Designing a nanobody against a YlxR domain protein

How does a binder grip a surface where greasy leucines and prolines lie among charged side chains and exposed backbone? Burying hydrocarbon is favorable, but any polar group buried with it needs a partner. This is the problem posed by the target, a YlxR domain-containing protein from the Terrabacteria group, and the binder is a nanobody. Binding has not been measured; every structure and outcome here is a computed prediction.

Target: MKHVPLRMCVACRKRRPKGELLRVVLTEGGFLLDPTGKLPGRGAYVCPDNPDCWTEKKLRRFAGGRAKALSEALMAHLGGKDGQNTHLPAG

Starting nanobody: EVQLVESGGGLVQPGGSLRLSCTASGMVSSSDLMGWYRQAPGNQRELAATIQGSGNALYADSVKGRFTISRDKNTVYLQMNSLKPEDTAVYYCHLATYTIKRGGTEYWGQGTQVTVSS

Predicted complex (target, then binder):
């Protein structure tokens, strides 16, 4: 018998193996995308393979007023279709 | 394959300052995490600070207000001020990357010794 830890995507609420999800950590200055899941602090999980899970609407329950910023970061990081370089604008 | 080259460690008196730098050889995305973990003798390796290309950073409580992390593309810096003996540790540069194909991947530097002693 194999035990696989499950987590729920905050956007679609489906439960998936923890390793299939991207962890996001909220900090005082915003959020961090947590590639390894090892950062300290309060985190949440999002499907990295379903663009419907990165929309502001789906993220509002989790992120509240920060849902737009989280949506934009996920789309920029995971949307991938625009090319080899991801030049995120400096603040 | 990514390699991390660290520099800047050394011996300093309490209250002193050091600046660490680390450069990644290879492709690093602005959404990747770059930062520093530290390990004192007999302890587990712990996060000191990490930052994404956006400028958003996370610090361990033990270093907040004294350490400042910054990043310029593939190079990350850690400015360590008001150093204390308890900051004595090997400091490891850390890179965490993510792709849908591979998931999360970590890379580590060889470590640089920081010693704070009178």
């Amino acid at each position: 018998m194999k035990h696989v830890p499950l987590r729920m995507c905050v956007a679609c609420r489906k439960r998936r193996p923890k390793g299939e999800l991207l962890r996001v950590v909220l900090t005082e200055g915003g959020f961090l995308l947590d590639p390894t899941g090892k950062l300290p602090g309060r985190g949440a999980y999002v499907c990295p393979d379903n663009p419907d899970c990165w929309t502001e609407k789906k993220l509002r329950r989790f992120a509240g007023g920060r849902a737009k910023a989280l949506s934009e970061a996920l789309m920029a990081h995971l949307g991938g279709k625009d090319g080899q370089n991801t030049h995120l604008p400096a603040g | 394959e990514v390699q991390l080259v660290e520099s800047g460690g050394g011996l300093v008196q309490p209250g002193g300052s050091l600046r660490l730098s680390c450069t990644a050889s290879g492709m690093v995305s602005s959404s990747d995490l770059m930062g520093w973990y530290r390990q004192a003798p007999g302890n587990q390796r712990e996060l000191a600070a990490t930052i994404q290309g956006s400028g958003n950073a996370l610090y361990a409580d033990s270093v907040k207000g004294r350490f400042t992390i910054s990043r310029d593309k593939n190079t990350v810096y850690l400015q360590m001020n008001s150093l204390k003996p308890e900051d004595t540790a090997v400091y490891y540069c850390h890179l965490a990357t993510y792709t849908i194909k591979r998931g999360g991947t970590e890379y580590w530097g060889q470590g640089t010794q920081v010693t704070v002693s009178s």

Numbering is sequential along each chain, with no antibody scheme. CDR1, CDR2 and CDR3 are the nanobody's binding loops. Each candidate makes replacements in the baseline, the best design so far, and is compared with it.

In the binder's CDR3, Ile100 grazes target Pro48 and Leu78, and Thr105 grazes target Thr36. Do I100Y and T105N together impair predicted binding?

Result: No, predicted binding is left intact, and the baseline stays. Tyr100 packs against target Pro48 and Asp49 and hydrogen-bonds to the latter, while Asn105 has no steady contact. New contacts do not guarantee a net gain.

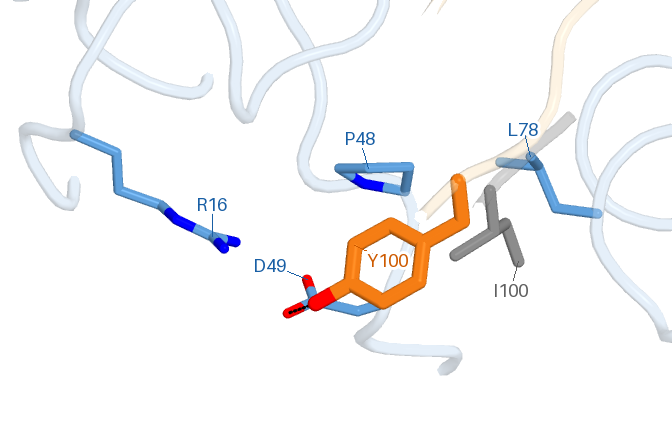
I100Y near target Arg16, Pro48, Asp49 and Leu78, with the old side chain gray, the new one orange and target residues blue. Throughout, dashed lines are the polar contacts of just the one model drawn; only those that persist from model to model count as bonds in the text.

Binder Ser30, in CDR1, rests against target Leu88. How does S30T look for binding?

Result: Unremarkable, with predicted binding about the same, so it is not kept. Thr30 loses the Leu88 contact, which suggests that contact contributes little.

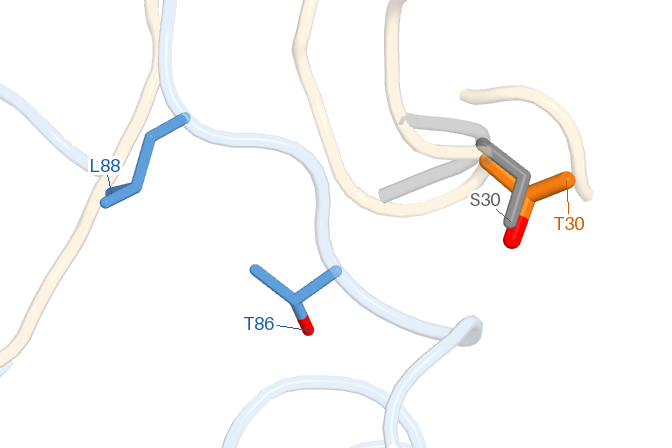
S30T near target Thr86 and Leu88.

Binder Thr97, in CDR3, only brushes target Pro35. If T97S were made, would binding be expected to suffer?

Result: No, predicted binding improves, and T97S enters the baseline. Ser97 still only brushes Pro35, but the backbone of neighboring binder Tyr98 gains a hydrogen bond to target His77. Removing threonine's branch may let the loop settle differently.

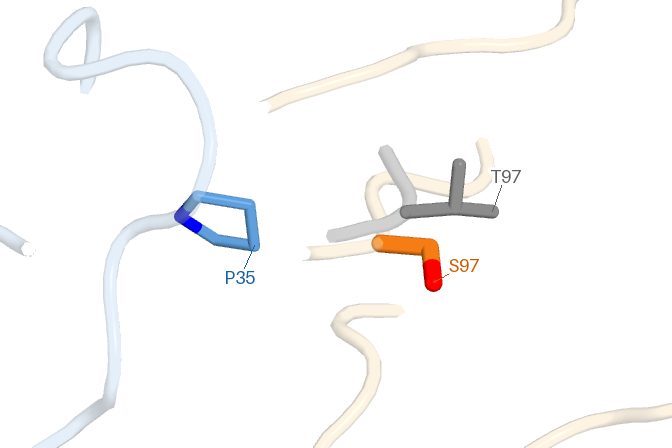
T97S beside target Pro35.

Binder Ala57, in CDR2, lightly touches target Thr27 and Leu32. What is the binding consequence of A57T?

Result: Predicted binding is essentially unaltered, and alanine stays. Threonine makes the same faint contacts, so its extra atoms apparently find little to grip.

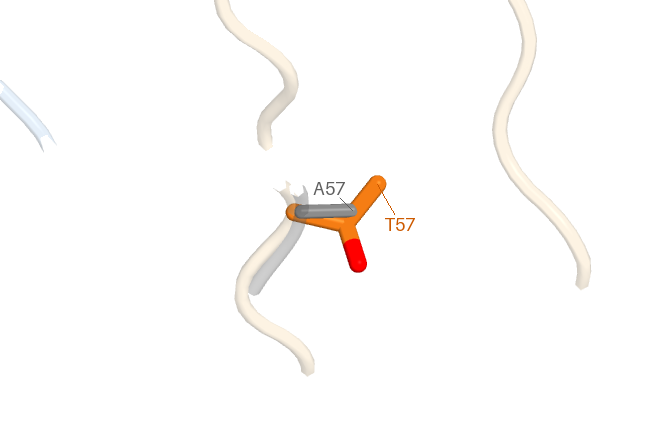
A57T, with no target residue close enough to draw.

Binder Ser97 makes only glancing contact with target Pro35. What is the verdict on S97Q?

Result: Neutral in the prediction, so serine stays. Gln97 also just grazes Pro35, and binder Leu33 loses its packing on target Leu32. Since the longer glutamine does as well as serine, threonine's drawback may be branching next to the backbone rather than size.

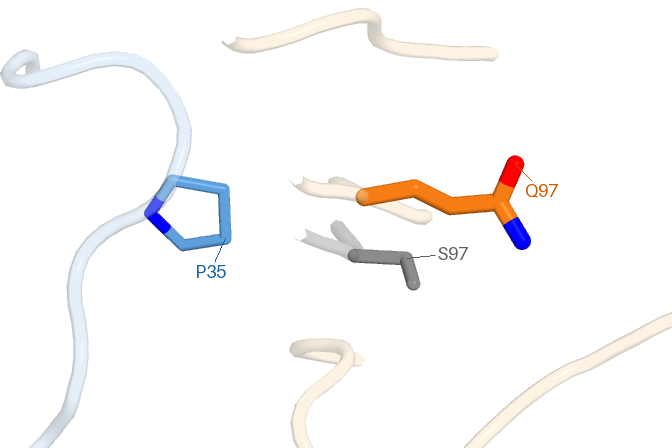
S97Q beside target Pro35.

Binder Thr105 skims target Thr36. Is T105Y bad news for binding?

Result: Neither good nor bad, as modelled, and it is not kept. The ring also only skims Thr36, while binder Tyr98 loses its packing on target Leu78. Position 105 seems peripheral.

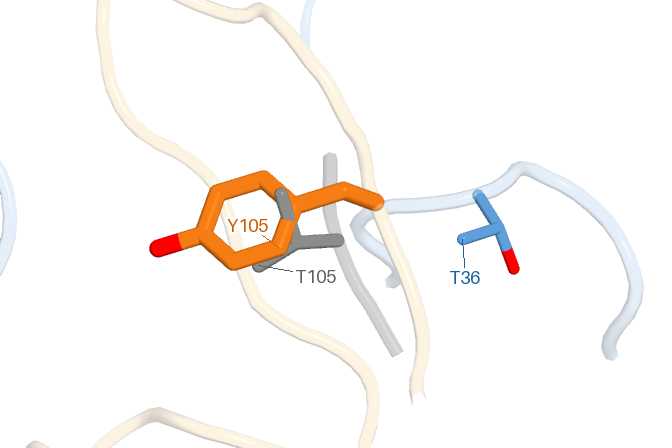
T105Y beside target Thr36.

Binder Ser31, in CDR1, packs against target His77, and binder Tyr98 against target Leu22, Pro35, Pro48 and Leu78. Do S31Y and Y98W together impair predicted binding?

Result: No, predicted binding improves, and both join the baseline. Tyr31 spreads across target Leu33, Ala73, Ala76 and His77. Trp98 covers target Glu20, Leu21, Leu22, Pro35 and Pro48 and keeps the backbone hydrogen bond to His77. Binder Thr50 gains packing on target Leu39, while binder Ile100 loses it on Pro48. The larger side chains plausibly bury more nonpolar surface, though neither can be credited alone.

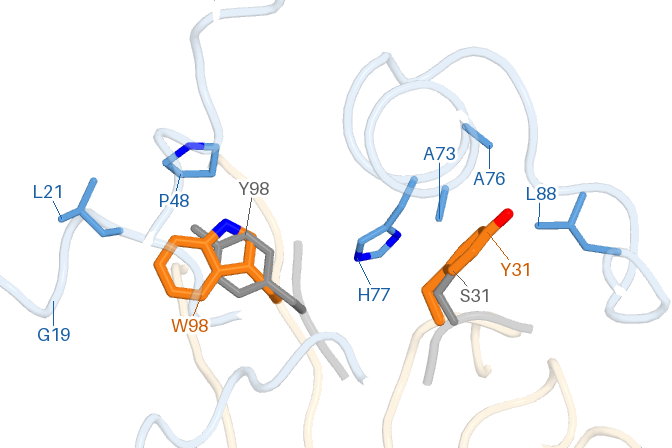
Y98W and S31Y among target Gly19, Leu21, Pro48, Ala73, Ala76, His77 and Leu88.

Binder Gly53, in CDR2, has no steady target contact. How does G53L look for binding?

Result: Poor; predicted binding deteriorates, and glycine stays. Leu53 barely reaches target Leu88, and binder Ser29 gains a hydrogen bond to target His77. These contacts do not explain the loss; the loop may need glycine's backbone freedom.

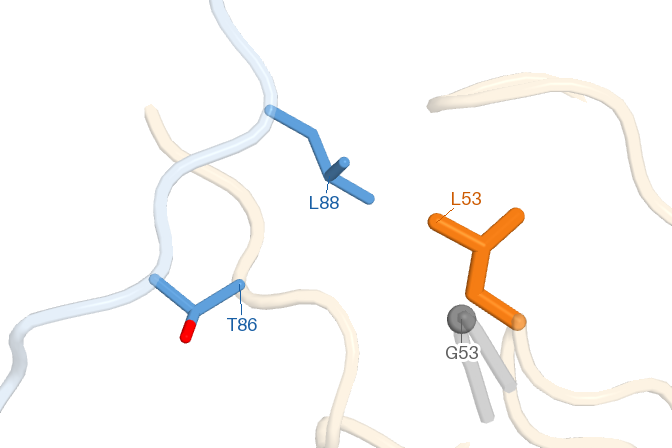
G53L near target Thr86 and Leu88.

Binder Gln52, in CDR2, packs against target Leu32 and Leu33 and hydrogen-bonds to the latter's backbone. If Q52M were made, would binding be expected to suffer?

Result: No, predicted binding improves, and Q52M is carried forward. Met52 gives up that hydrogen bond but extends the packing to target Phe31, and binder Ser29 gains a hydrogen bond to target His77. A flexible nonpolar chain probably suits this greasy strand better than an amide does.

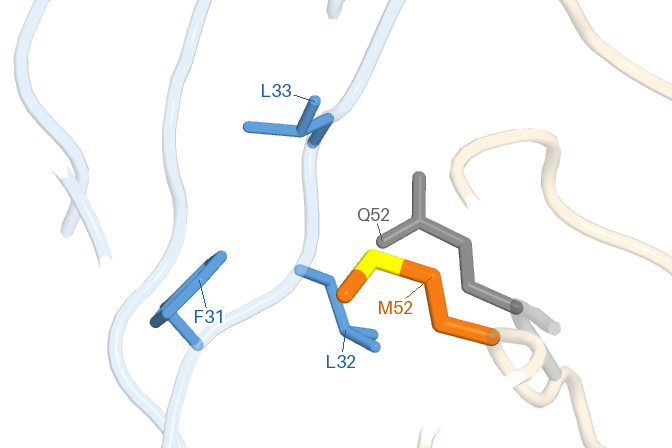
Q52M against target Phe31, Leu32 and Leu33.

Binder Glu106, in CDR3, packs against target Thr36 and forms a salt bridge with target Lys38. What is the binding consequence of E106Y?

Result: Predicted binding is reduced, so glutamate stays. Tyr106 packs on target Pro35 and Thr36 and hydrogen-bonds to the Pro35 backbone, while packing on target Leu39 passes from binder Leu33 to binder Leu47. The new contacts apparently cannot repay the lost charge pair.

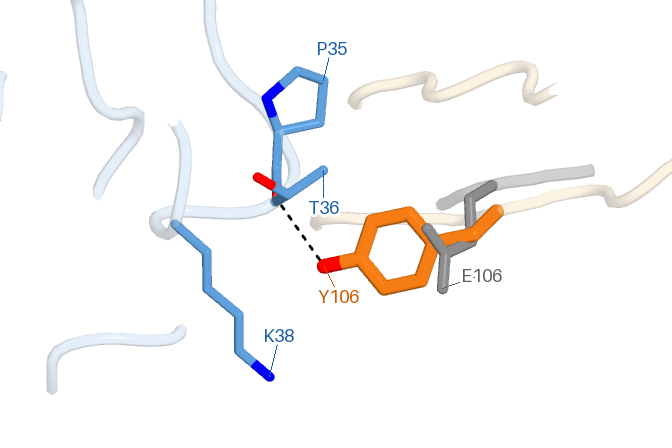
E106Y near target Pro35, Thr36 and Lys38.

Binder Ser29, in CDR1, hydrogen-bonds to target His77. What is the verdict on S29P?

Result: Strongly detrimental in the prediction, and it is discarded. Pro29 has no steady contact. Binder Met52 loses target Phe31 and binder Trp98 loses target Glu20, though binder Leu58 gains target Thr27. Proline cannot donate a hydrogen bond, and its rigid backbone may also distort CDR1.

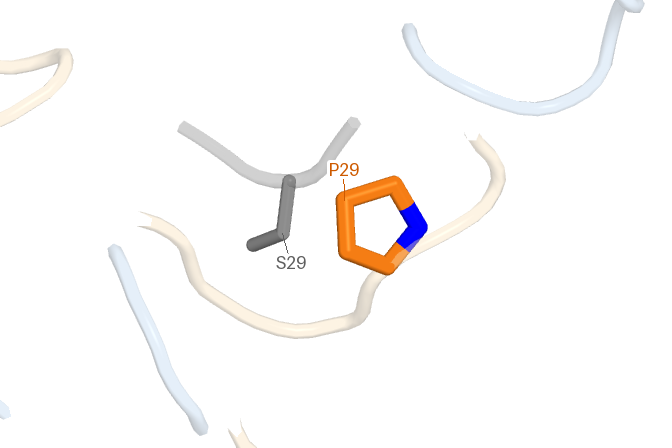
S29P, with the old binder laid onto the new pose and no target residue close enough to draw.

Binder Ala96, in CDR3, sits against target Pro35. Is A96L bad news for binding?

Result: Yes, predicted binding falls sharply, and alanine stays. Leu96 packs on target Pro35 and Thr36, but the nanobody shifts. Despite some new packing elsewhere, binder Leu33 loses target Pro35 and Leu39, and binder Ser29 loses its hydrogen bond. Leucine probably acts as a wedge where only a small side chain fits.

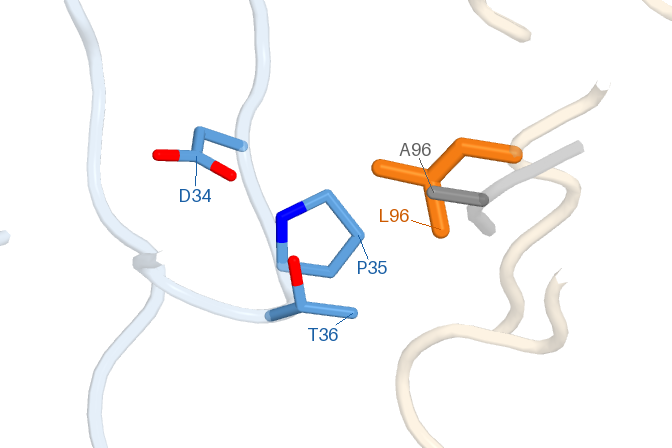
A96L near target Asp34, Pro35 and Thr36.

Binder Leu33, in CDR1, nestles against target Leu32, Pro35 and Leu39. Does L33W impair predicted binding?

Result: Yes, predicted binding is severely impaired, and leucine stays. The model cannot place this candidate with confidence, so no new contacts can be read. Tryptophan is probably too bulky for a space that leucine already fills.

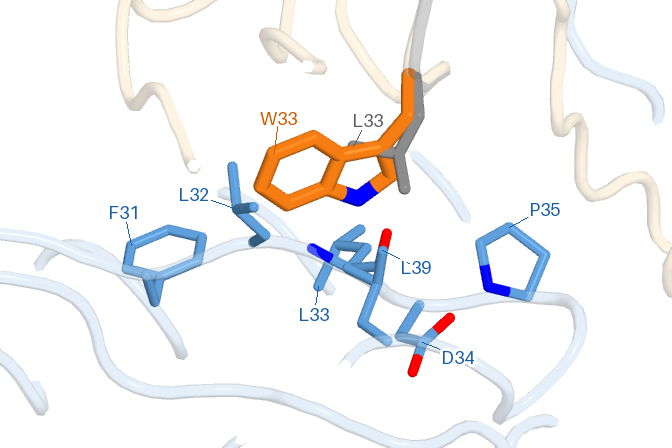
L33W laid onto the earlier design's pose, near target Phe31, Leu32, Leu33, Asp34, Pro35 and Leu39.

Binder Asp32, in CDR1, only grazes target His77. How does D32Y look for binding?

Result: Very poor; predicted binding deteriorates greatly, and aspartate stays. Tyr32 packs on target Leu22, Leu33, Pro35, His77 and Leu78 and hydrogen-bonds to the His77 backbone. However, the pose shifts, binder Tyr31 loses target Ala73 and Ala76, and binder Ser29 loses its hydrogen bond. The new ring seems to win its contacts by displacing its neighbors.

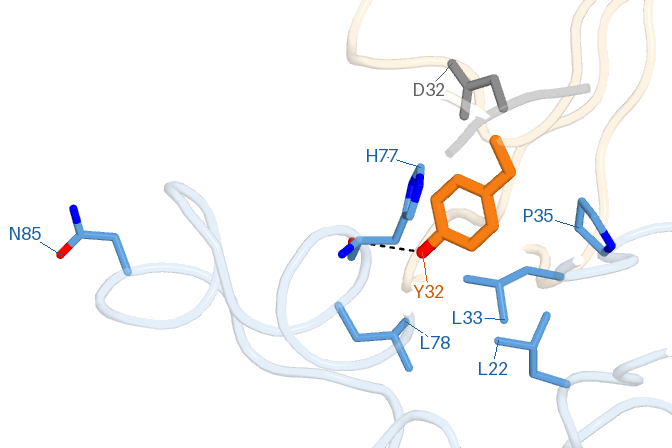
D32Y among target Leu22, Leu33, Pro35, His77, Leu78 and Asn85.

Binder Tyr31 lies along the target helix bearing Ala73 and His77, and binder Trp98 spans target Glu20 to Leu22, Pro35 and Pro48. If Y31S and W98Y restored the starting residues, would binding be expected to suffer?

Result: Yes, predicted binding suffers badly, and the baseline stands. Ser31 holds only His77 and Tyr98 no longer reaches Glu20 or Leu21, although binder Ile100 regains Pro48. The larger pair again appears valuable, with individual shares unresolved.

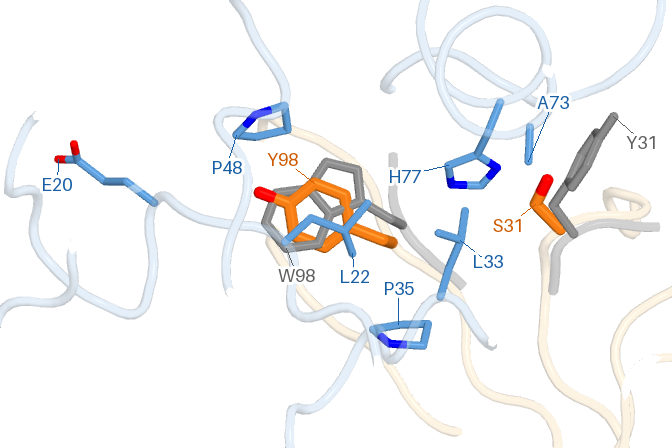
W98Y and Y31S among target Glu20, Leu22, Leu33, Pro35, Pro48, Ala73 and His77.

Binder Ser29 hydrogen-bonds to target His77, while binder Ile100 now has no steady contact. What is the binding consequence of S29N with I100K?

Result: Predicted binding is about unaltered, and neither is kept. Asn29 preserves the hydrogen bond and packs on His77, while Lys100 brushes target Gly80 and Gly83. Unlike proline, asparagine seems able to do serine's job.

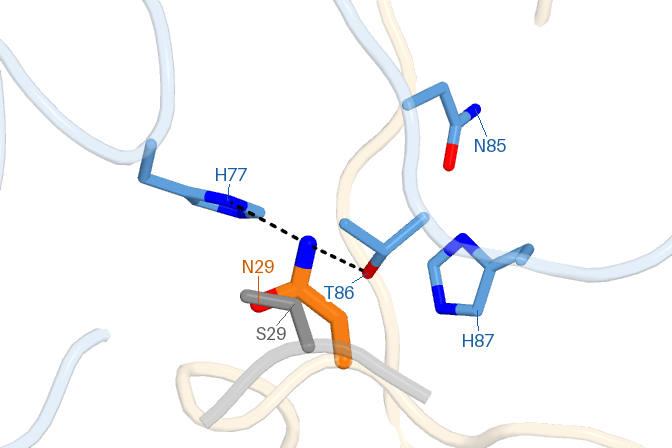
S29N near target His77, Asn85, Thr86 and His87.

Binder Trp98 covers target Glu20, Leu21, Leu22, Pro35 and Pro48. What is the verdict on W98S?

Result: Detrimental in the prediction, so tryptophan stays. Ser98 hydrogen-bonds to target His77 but packs only on Pro35, the pose shifts, and binder Ser29 loses its hydrogen bond. This lone replacement shows that position 98 matters in itself, probably because its ring anchors the loop.

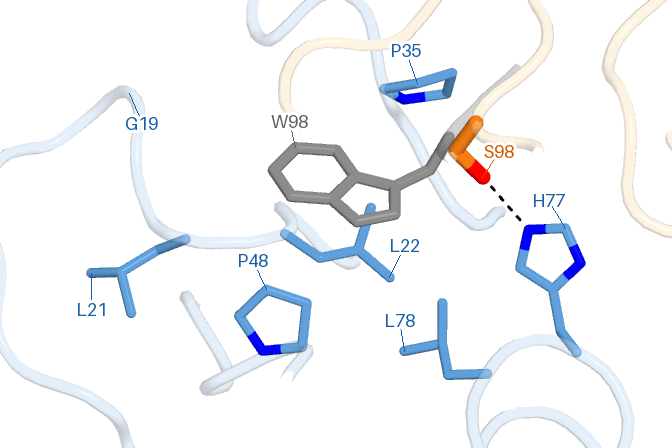
W98S among target Gly19, Leu21, Leu22, Pro35, Pro48, His77 and Leu78.

Binder Ser30 has no steady contact, while binder Tyr31 packs on target Leu33, Ala73, Ala76 and His77. Are S30R and Y31A together bad news for binding?

Result: Yes, predicted binding drops steeply, and both are discarded. Arg30 grazes target Ala90, Ala31 retains only His77, and binder Trp98 loses target Glu20. Losing the tyrosine ring is the likelier cause, but arginine may contribute.

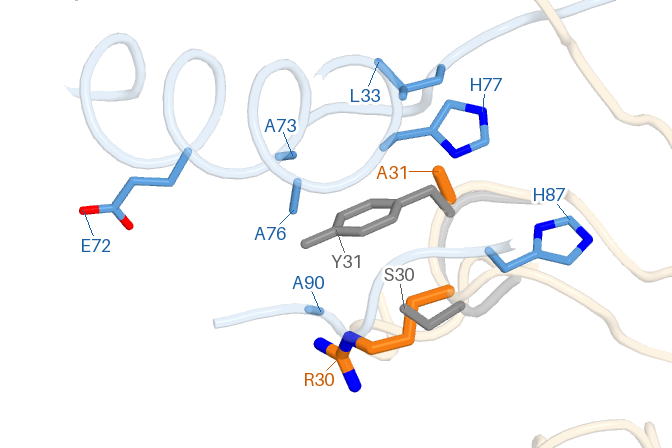
Y31A and S30R near target Leu33, Glu72, Ala73, Ala76, His77, His87 and Ala90.

The best design carries S31Y, Q52M, T97S and Y98W. It has a confidently modelled interface and is predicted to bind far better than the start.

Final nanobody: EVQLVESGGGLVQPGGSLRLSCTASGMVSSYDLMGWYRQAPGNQRELAATIMGSGNALYADSVKGRFTISRDKNTVYLQMNSLKPEDTAVYYCHLASWTIKRGGTEYWGQGTQVTVSS

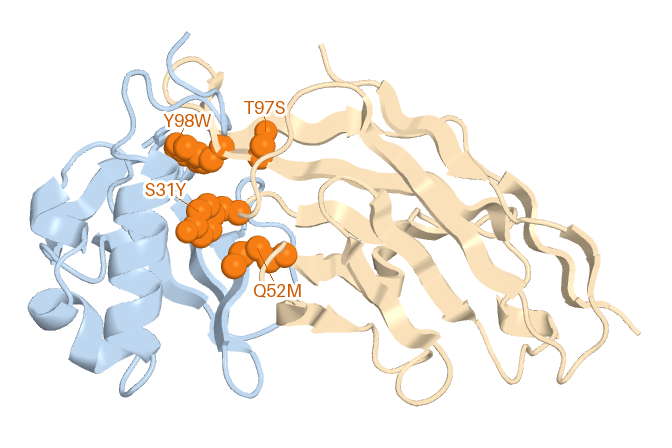
The final complex, with the target pale blue, the binder pale orange and side chains that differ from the start as orange spheres.

What does this target want? The predictions favor broad nonpolar coverage: tryptophan at binder position 98 over target Leu21, Leu22, Pro35 and Pro48, tyrosine at 31 along the His77 helix, and methionine at 52 on the Phe31 to Leu33 strand. Around target Pro35, they favor a snug fit from binder Leu33 and Ala96, with serine or glutamine at 97. For polar contacts, they favor binder Glu106 opposite target Lys38 and a hydrogen-bonding residue at 29 opposite target His77. Binder Leu47, Thr50, Asn56 and Leu58 also support the interface, but are untested.

The predictions disfavor added bulk at binder positions 32, 33, 53 and 96, proline at 29, and loss of the salt bridge or the large rings. Positions 57, 100 and 105 appear tolerant. A larger side chain is favored only where it adds contact without unseating the residues already in place.